Client: What is the target?

Consultant: An ArsR family transcriptional regulator from a Bacteroidota bacterium, possibly just one domain of it.

Client: Here is its sequence: METNFAIQIKNPTKRAIIRYLKKHKTSYLGEILKSLSLSYSKGYKYMEELKSEGLVENRLSPPKYNLVE

The starting antibody Fv is: VH: QVQLQQSGPGLVKPSQTLSLTCGISGDSTSSGYVLWNWLRQSPSRGLEWLGRTLDTSSGSNDYAVSMKSRITINPDTSRNQFSLQLNSVTPEDTAVYYCARLEENFSPNSFWEDEVWGRGTLVTVSS VL: QSVLTQPPSASGTPGQRVTISCSGSSSNIGRYYVNWYQQVPGKPPKLLIYYNNLRPSGVSDRFSGSKSGTSASLAISGLQSEDEADYYCEAFDSSLDSTVFGGGTKLTVL

Predicted starting complex, target first:
């Protein structure tokens, strides 16, 4: 489902991350890396980009990621 | 109680390939969520990260941009080890090389308490 | 030259509090978590602080980390002679697509 920001995500990897989090609700980075066959640097970079775009958050430490409702 | 044992030659001639191996022992690792790193340290360049691999596949490698053209890191799960190759070395590659289990991939079973470094291997690049 | 700038040295007397700064940019500290490492002479580095301010098991609560904007700080309270070591900050940098370390700070306990 699209976010309530009506933002179209064009990057295929960011779309895959969002689908993963819709399905699993929350995730640690390592689970996303293995499931989507991402390197640490790519996964970390995409997650922090999605955070800055207001689509993902990780309010706890250590980071456990979820979609912004 | 993971321990890392480094091996490889301490002297390499310029233009040749530096090859090091890091053996993993103890109650390792089959989580599939561990990152294995190579780093080096010299007085002139300080502490440098060279690259990392996810423990089961070289396809998940990250390499420092300065090293990408010359570096390969290979996991070898059958021997419980991972290796570094650095091609076309110059004397500026002289350093103490470390392998390390560093970045925890943030699984439900946190591994930051399991951070471990090899003892370091001085590699001198000289004719 | 590292993109993370640390003072090359710091000093303090036993029992005092010392801080070590790490200055970066929006491509590293401003966006990504900061870790700190301690290196005693003759030994490999050891993780001291991760995710800006968390301590691994076995690291004294005399060590604390913080981050504001594009800068990070390591604080050591109750300074002890065994704290004499080199200290490095570390973060991911998106412009270099790499993990980067600061140049290190040599802490002397007077």
């Amino acid at each position: 489902m699209e976010t309530n920001f009506a933002i179209q995500i064009k990057n295929p990897t960011k779309r895959a991350i969002i689908r993963y989090l819709k399905k699993h609700k929350t995730s640690y980075l390592g689970e996303i890396l293995k499931s989507l066959s991402l390197s640490y640097s790519k996964g970390y970079k995409y997650m922090e980009e999605l955070k800055s775009e207001g689509l993902v958050e990780n309010r706890l430490s250590p980071p456990k990621y979820n979609l912004v409702e | 109680q993971v321990q890392l044992q480094q091996s490889g030659p301490g002297l390499v001639k310029p233009s040749q390939t530096l090859s090091l191996t890091c053996g993993i022992s103890g109650d390792s690792t089959s989580s599939g969520y561990v990152l294995w790193n190579w780093l080096r340290q010299s007085p002139s360049r300080g502490l440098e990260w060279l690259g990392r691999t996810l423990d089961t596949s070289s396809g998940s490698n990250d390499y420092a941009v300065s090293m990408k053209s010359r570096i390969t890191i290979n996991p070898d799960t059958s021997r419980n080890q991972f290796s570094l190759q650095l091609n076309s070395v110059t004397p500026e590659d002289t350093a103490v090389y470390y392998c390390a289990r560093l970045e925890e991939n943030f699984s439900p079973n946190s591994f930051w308490e399991d951070e471990v470094w090899g003892r370091g291997t001085l590699v001198t690049v000289s004719s | 030259q590292s993109v993370l700038t640390q003072p090359p040295s710091a000093s303090g007397t036993p029992g005092q509090r010392v801080t070590i700064s790490c200055s970066g940019s929006s491509s590293n500290i401003g966006r990504y978590y900061v870790n700190w490492y301690q290196q005693v002479p003759g030994k490999p580095p050891k993780l001291l602080i991760y995710y800006n301010n968390l301590r691994p098991s076995g690291v004294s609560d005399r060590f604390s980390g913080s981050k504001s904007g594009t800068s990070a700080s390591l604080a050591i309270s109750g300074l002890q002679s065994e704290d004499e070591a080199d200290y490095y900050c570390e973060a991911f940098d998106s412009s270099l697509d790499s993990t980067v370390f600061g140049g290190g700070t040599k802490l002397t306990v007077l």

Where is the site?

Consultant: It covers a largely helical stretch from Tyr28 to Glu48, plus a loop carrying Pro62 and Pro63. VH sits around Lys34 and Tyr40, VL around Tyr44 and Lys45. Binder residues are labelled VH or VL and numbered sequentially along each chain; unlabelled residues are the target's. All structures and outcomes here are computed, not measured.

Client: What about VH Arg52→Lys, VH Ser60→Tyr and VL Asp97→Ala?

Consultant: VH Arg52 lies against Tyr40 and hydrogen-bonds to Ser41, VH Ser60 brushes Leu38 and Ser39, and VL Asp97 forms a salt bridge with Lys45. The variant scores far below the start, with no reliable placement. Alanine cannot keep the salt bridge, and lysine may not reproduce arginine's contacts.

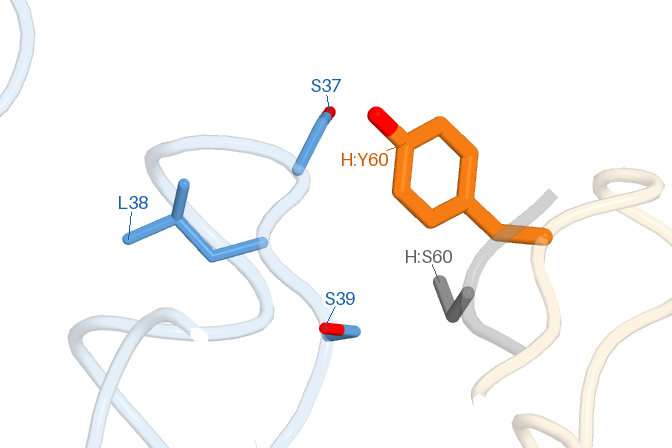
VH Ser60→Tyr near Ser37, Leu38 and Ser39, with the old side chain gray, the new orange and target residues blue. The close-ups each come from a single predicted structure, whose polar contacts are dashed; some don't hold up in repeat predictions, and the text doesn't count them.

Client: And VH Gly59→Glu with VH Phe106→Tyr?

Consultant: VH Gly59 has no lasting contact; VH Phe106, in CDR-H3, rests on Tyr28 and Tyr40. The pair is predicted to stabilize the complex and becomes the baseline. The tyrosine meets Tyr28 and Glu31, whose charge may suit its hydroxyl. The glutamate makes no steady contact, but either edit could be responsible.

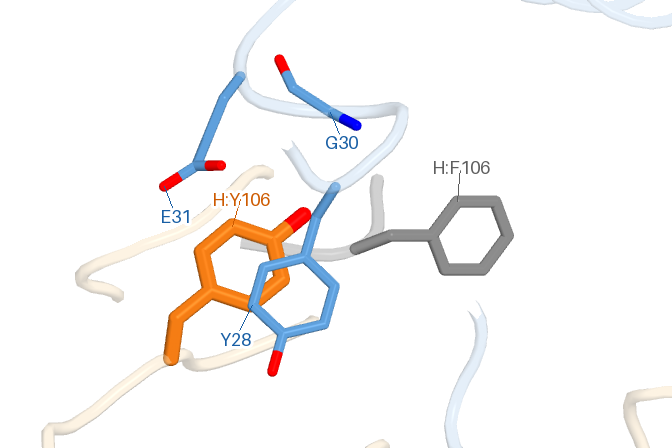
VH Phe106→Tyr beside Tyr28, Gly30 and Glu31.

Client: How do VH Arg52→Leu, VL Arg31→Leu and VL Phe92→Asp fare?

Consultant: The old residues touch Tyr40, Glu48 and the Ser41–Tyr44–Lys45 patch, respectively. This variant comes out far behind in the prediction, and its position is uncertain. Losing two positive charges and burying a carboxylate where a ring sat could all contribute.

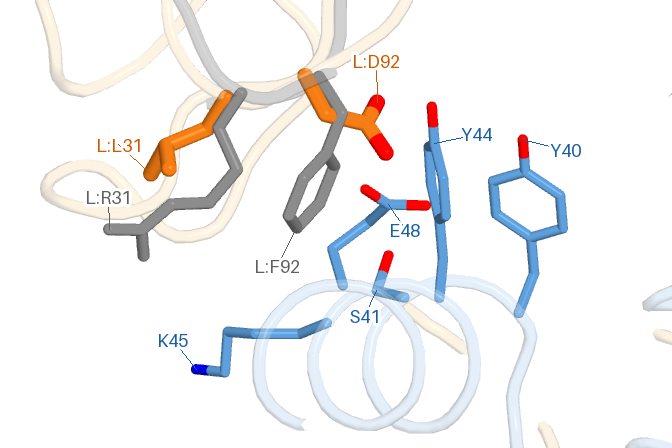
VL Phe92→Asp and VL Arg31→Leu with Ser41, Tyr44, Lys45 and Glu48.

Client: What of VH Leu102→Met, VH Tyr106→Phe and VL Thr99→Asn?

Consultant: Only VH Tyr106 has steady contacts, with Tyr28 and Glu31. The variant is superior by the score, so all three edits carry forward. The restored phenylalanine just grazes Tyr28, and the other two remain off the target. VH Leu54 leaves Leu33, while VH Tyr33 gains it and hydrogen-bonds to the Leu38 and Tyr40 backbones. The benefit may therefore be indirect, and the hydroxyl at VH 106 looks dispensable.

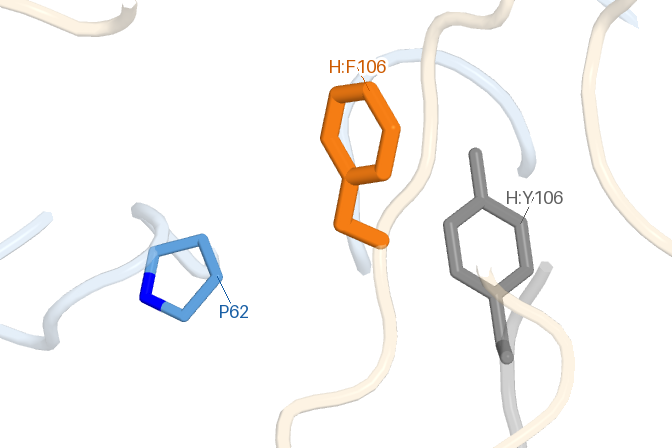
VH Tyr106→Phe, shown with Pro62.

Client: Suppose we take VH Ser60→His and VL Tyr32→Trp?

Consultant: VH Ser60 skims Ser39, and VL Tyr32 lies across Tyr44, Lys45 and Glu48. These edits are predicted to destabilize the complex greatly. Histidine reaches Ser37 and tryptophan keeps the same partners, so the contacts don't explain the drop; the extra bulk may fit poorly.

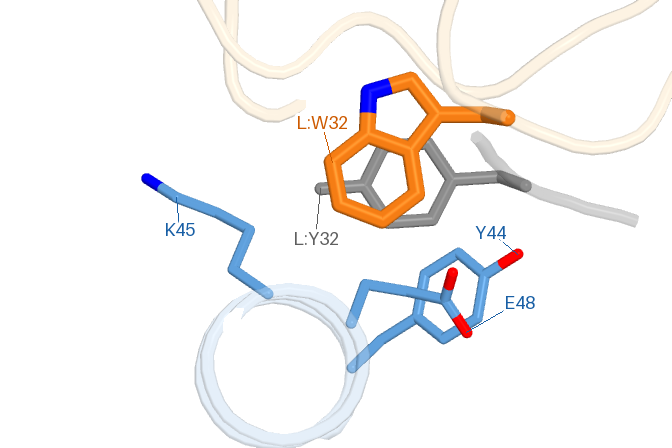
VL Tyr32→Trp against Tyr44, Lys45 and Glu48.

Client: And VH Phe106→Arg, VH Ser107→Ala and VL Tyr32→Ala?

Consultant: Both VH residues lightly touch Tyr28, while VL Tyr32 spans its three helix partners. The variant scores far below the baseline. The new VH residues only graze Pro62, and the VL alanine retains just Tyr44. VH Tyr33 also loses Leu33 and both backbone bonds. Weaker anchoring on both chains probably outweighs new contacts with Glu31 and Lys45.

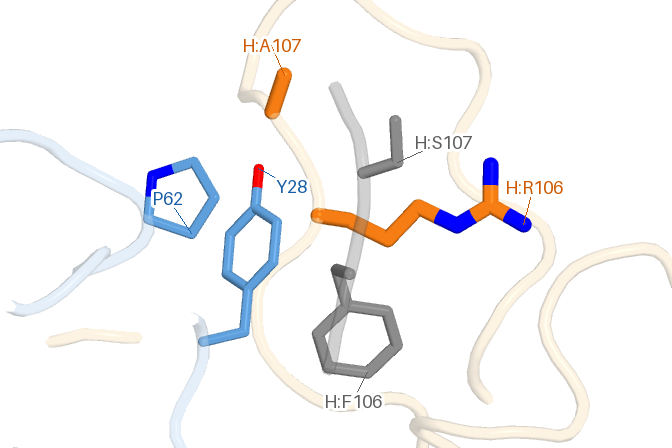
VH Phe106→Arg and VH Ser107→Ala near Tyr28 and Pro62.

Client: What happens with VH Ser31→His, VH Ser60→Arg, VH Pro108→Glu and VL Arg31→Leu?

Consultant: The serines brush Lys34 and Ser39 respectively, the proline sits on Pro62, and the arginine meets Glu48. The result is far inferior by the score, without a dependable binding position. No edit is isolated, though this is another large residue at VH 60, where room may be limited.

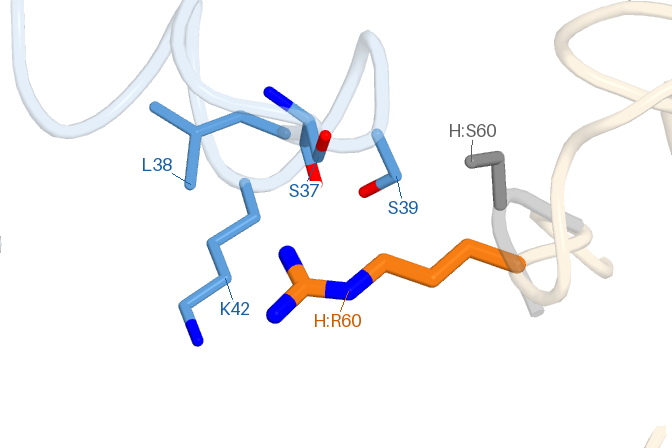
VH Ser60→Arg near Ser37, Leu38, Ser39 and Lys42.

Client: How about VH Arg52→Pro, VH Asn105→Leu and VL Arg31→Tyr?

Consultant: VH Arg52 holds Tyr40 and Ser41, VH Asn105 contacts Gly30 and Glu31, and VL Arg31 lies against Glu48. The variant comes out far behind, and the model cannot place it confidently. Proline cannot supply arginine's hydrogen bond and may distort the start of CDR-H2.

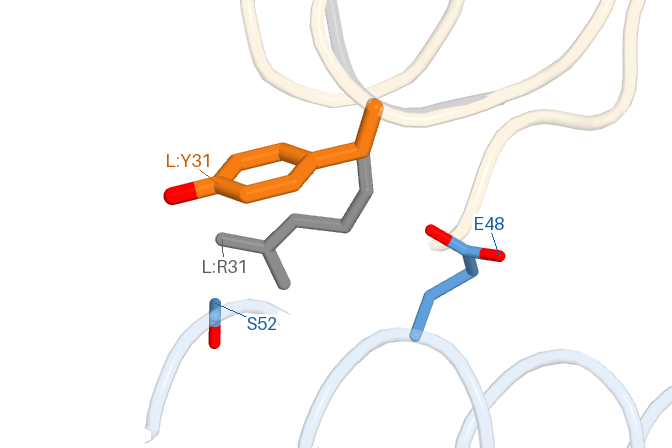
VL Arg31→Tyr beside Glu48 and Ser52.

Client: And VH Pro108→Glu with VL Arg31→Asp, VL Tyr33→Phe and VL Leu54→Gln?

Consultant: The proline and leucine both rest on Pro62, and the arginine on Glu48. VL Tyr33 contacts Tyr44 and Pro63 and hydrogen-bonds to Asn58. The set is predicted to destabilize the complex severely. Aspartate puts a negative charge beside Glu48, phenylalanine loses the Asn58 bond, and both polar replacements leave Pro62. VH Tyr33 also loses its Tyr40 backbone bond. Repulsion and lost nonpolar contact plausibly add up.

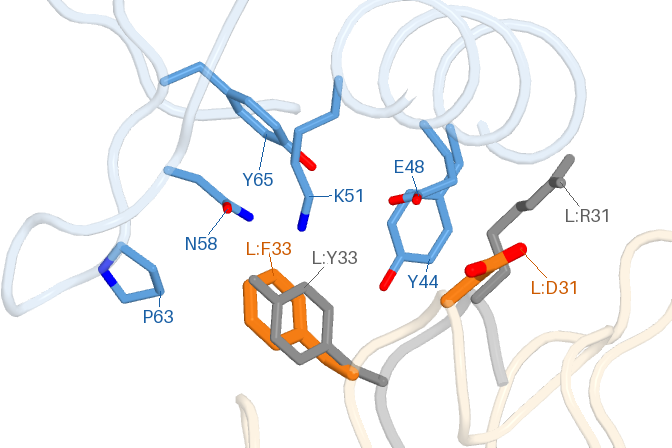
VL Tyr33→Phe and VL Arg31→Asp among Tyr44, Glu48, Asn58 and Pro63.

Client: What about VH Gly32→Lys, VL Leu54→Val, VL Phe92→Tyr and VL Ser94→Ala?

Consultant: In order, the originals graze Lys34, rest on Pro62, cover the Ser41–Tyr44–Lys45 patch and touch Lys45. The variant scores far below the baseline and has no trustworthy placement. Lysine beside Lys34 could be repelled, or the added hydroxyl could crowd the patch.

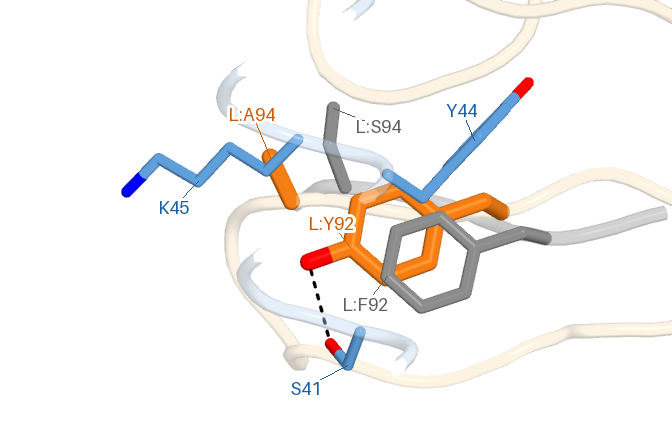
VL Phe92→Tyr and VL Ser94→Ala by Ser41, Tyr44 and Lys45.

Client: What do VH Leu54→Asp, VH Ser60→Thr, VH Asn105→Gly and VL Tyr32→Phe do?

Consultant: The leucine has no steady partner, the serine skims Ser39, the asparagine contacts Gly30 and Glu31, and the tyrosine spans Tyr44, Lys45 and Glu48. The variant comes out ahead in the prediction and becomes the baseline. Threonine settles against Ser39, phenylalanine keeps all three partners, and aspartate and glycine make only light contact. VL Tyr33 gains a hydrogen bond to Lys51 and VL Leu54 reaches Ser61, though VH Tyr33 leaves Tyr40. Modest size changes may improve the seating, but the credit cannot be divided.

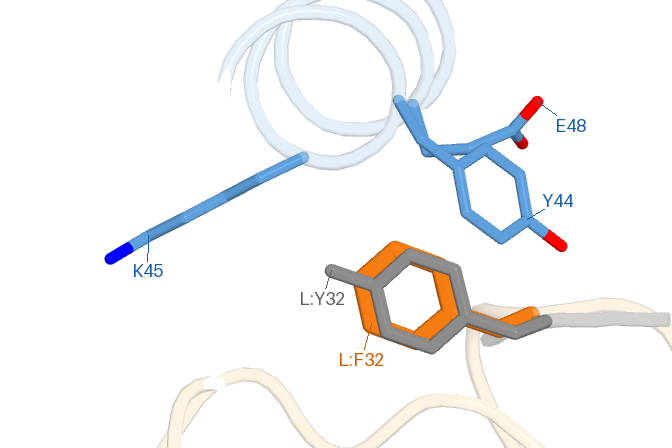
VL Tyr32→Phe against Tyr44, Lys45 and Glu48.

Client: And VH Thr56→Ser with VH Glu113→Leu?

Consultant: Neither original steadily touches the target. The pair is inferior by the score. The replacements make no steady contact either, yet VH Tyr33 loses its Leu38 bond, VH Glu104 leaves Tyr40, and VL Tyr33 releases Lys51. One or both positions may support the loops' shape.

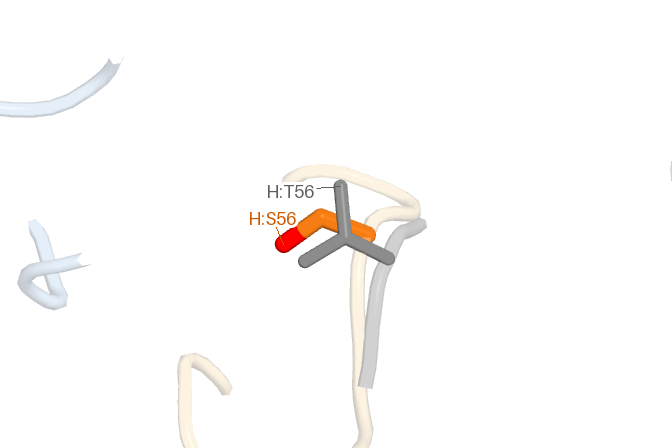
VH Thr56→Ser, with no target residue close enough to draw.

Client: How do VH Leu35→Tyr, VL Phe32→Tyr and VL Tyr33→Ser compare?

Consultant: VH Leu35 sits on Tyr40, and VL Phe32 on its helix patch. VL Tyr33 contacts Tyr44 and Pro63 and bonds to Lys51 and Asn58. The variant scores below the baseline. The new VH tyrosine keeps Tyr40, the VL tyrosine loses Lys45, and serine retains only a backbone bond to Tyr44. VH contacts also rearrange, costing the Leu38 bond. Serine's short reach is a likely contributor.

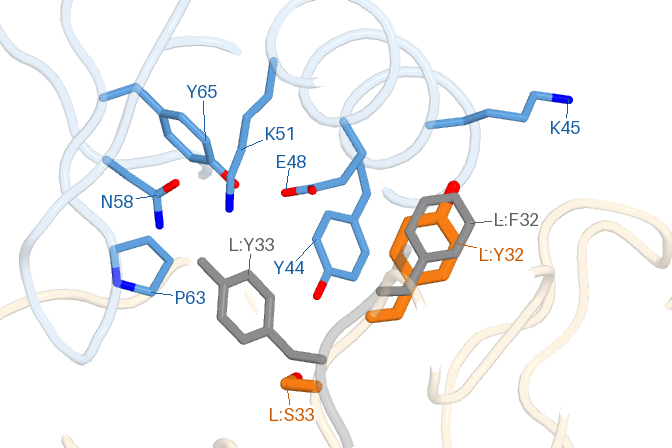
VL Tyr33→Ser and VL Phe32→Tyr with Tyr44, Lys45, Lys51, Asn58 and Pro63.

Client: What of VH Trp112→Arg, VL Arg31→Ser, VL Phe32→Tyr and VL Phe92→Leu?

Consultant: The tryptophan has no steady contact, and the arginine now only brushes Glu48 and Ser52. VL Phe32 covers its patch, and VL Phe92 meets Ser41 and Tyr44. The variant scores about level with the baseline, which stays. Serine still grazes Glu48, tyrosine keeps all three partners, and leucine touches Tyr44 and Lys45, though VL Tyr51 leaves Pro62. Apparently VL 31 need not be positive here, nor VL 92 aromatic.

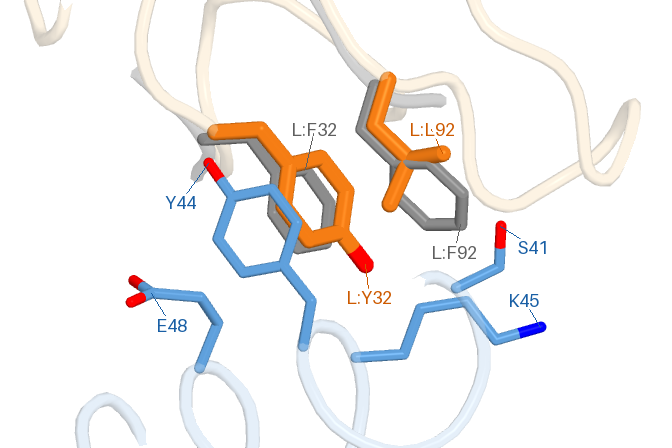
VL Phe32→Tyr and VL Phe92→Leu near Ser41, Tyr44, Lys45 and Glu48.

Client: And VH Tyr33→Phe, VH Arg52→His, VH Phe111→Leu and VL Phe32→Ser?

Consultant: VH Tyr33 lies on Gly30, Leu33 and Lys34 and bonds to the Leu38 backbone. VH Arg52 holds Tyr40 and Ser41, VH Phe111 touches Tyr28 and Pro62, and VL Phe32 covers its patch. The edits are predicted to destabilize the complex sharply, leaving its arrangement uncertain. Removing a hydroxyl and shrinking three contact residues probably weakens several anchors together.

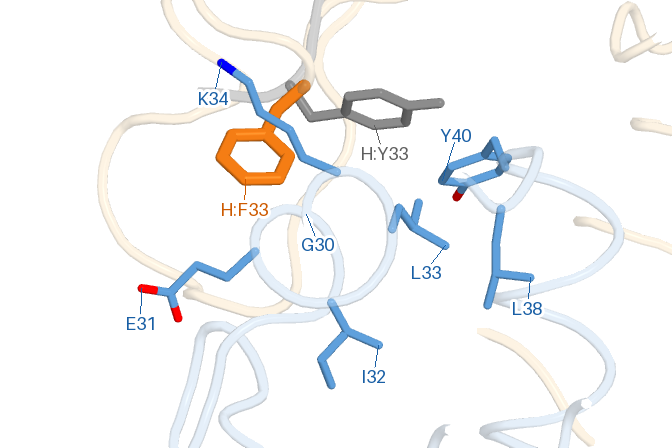
VH Tyr33→Phe among Gly30, Leu33, Lys34 and Leu38.

Client: What about VH Tyr33→Ile, VH Arg52→Ile, VH Asn61→Tyr and VL Ser94→Asn?

Consultant: The first two hold the contacts just described, VH Asn61 skims Ser39, and VL Ser94 touches Lys45. The variant comes out far behind, with no convincing placement. Isoleucine offers neither position a side-chain hydrogen bond, which may explain much of the loss.

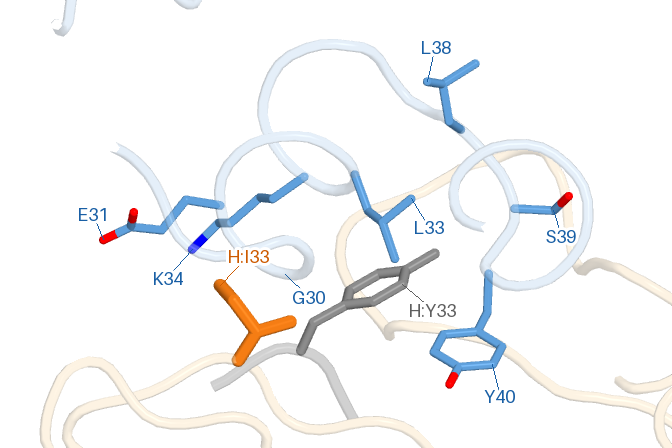
VH Tyr33→Ile near Gly30, Leu33, Lys34 and Leu38.

Client: Which design is best overall?

Consultant: The baseline carrying VH Leu54→Asp, VH Gly59→Glu, VH Ser60→Thr, VH Leu102→Met, VH Asn105→Gly, VL Tyr32→Phe and VL Thr99→Asn. It scores far above the start, with a confidently modeled interface.

Its sequence is: VH: QVQLQQSGPGLVKPSQTLSLTCGISGDSTSSGYVLWNWLRQSPSRGLEWLGRTDDTSSETNDYAVSMKSRITINPDTSRNQFSLQLNSVTPEDTAVYYCARMEEGFSPNSFWEDEVWGRGTLVTVSS VL: QSVLTQPPSASGTPGQRVTISCSGSSSNIGRFYVNWYQQVPGKPPKLLIYYNNLRPSGVSDRFSGSKSGTSASLAISGLQSEDEADYYCEAFDSSLDSNVFGGGTKLTVL

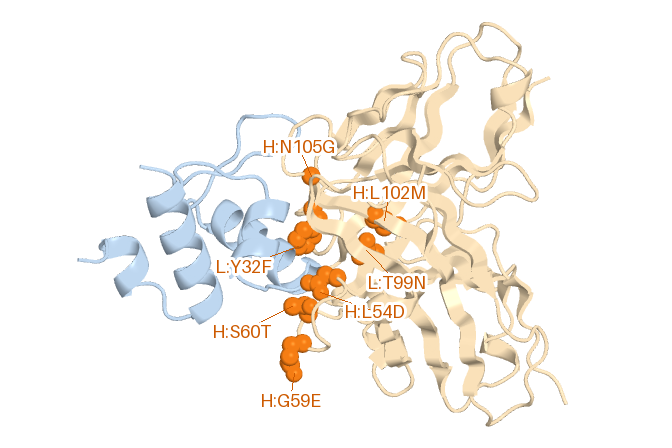
The final complex, target pale blue and binder pale orange, with side chains that differ from the start as orange spheres.

Client: So what does this target want from a binder?

Consultant: The predictions favor tyrosines that both pack and hydrogen-bond: VH 33 by Leu33, Lys34 and Leu38, and VL 33 by Tyr44, Lys51 and Asn58. Around Ser39, Tyr40 and Ser41, they favor VH Arg52, the hydrogen-bonding VH Asp62 and a small residue such as threonine at VH 60. Every VH Arg52 replacement loses a reliable placement, though always alongside other edits.

The Tyr44–Lys45 face suits phenylalanine or tyrosine at VL 32, phenylalanine or leucine at VL 92, and VL Asp97 as a charge partner. Tyr28 and the two loop prolines suit rings and nonpolar side chains, including VH Pro108, VH Phe111, VL Tyr51 and VL Leu54.

The predictions disfavor bulk at VH 60, tiny residues at VL 32, negative charge beside Glu48 and polar replacements facing Pro62. Since edits come in groups, each preference is an inference.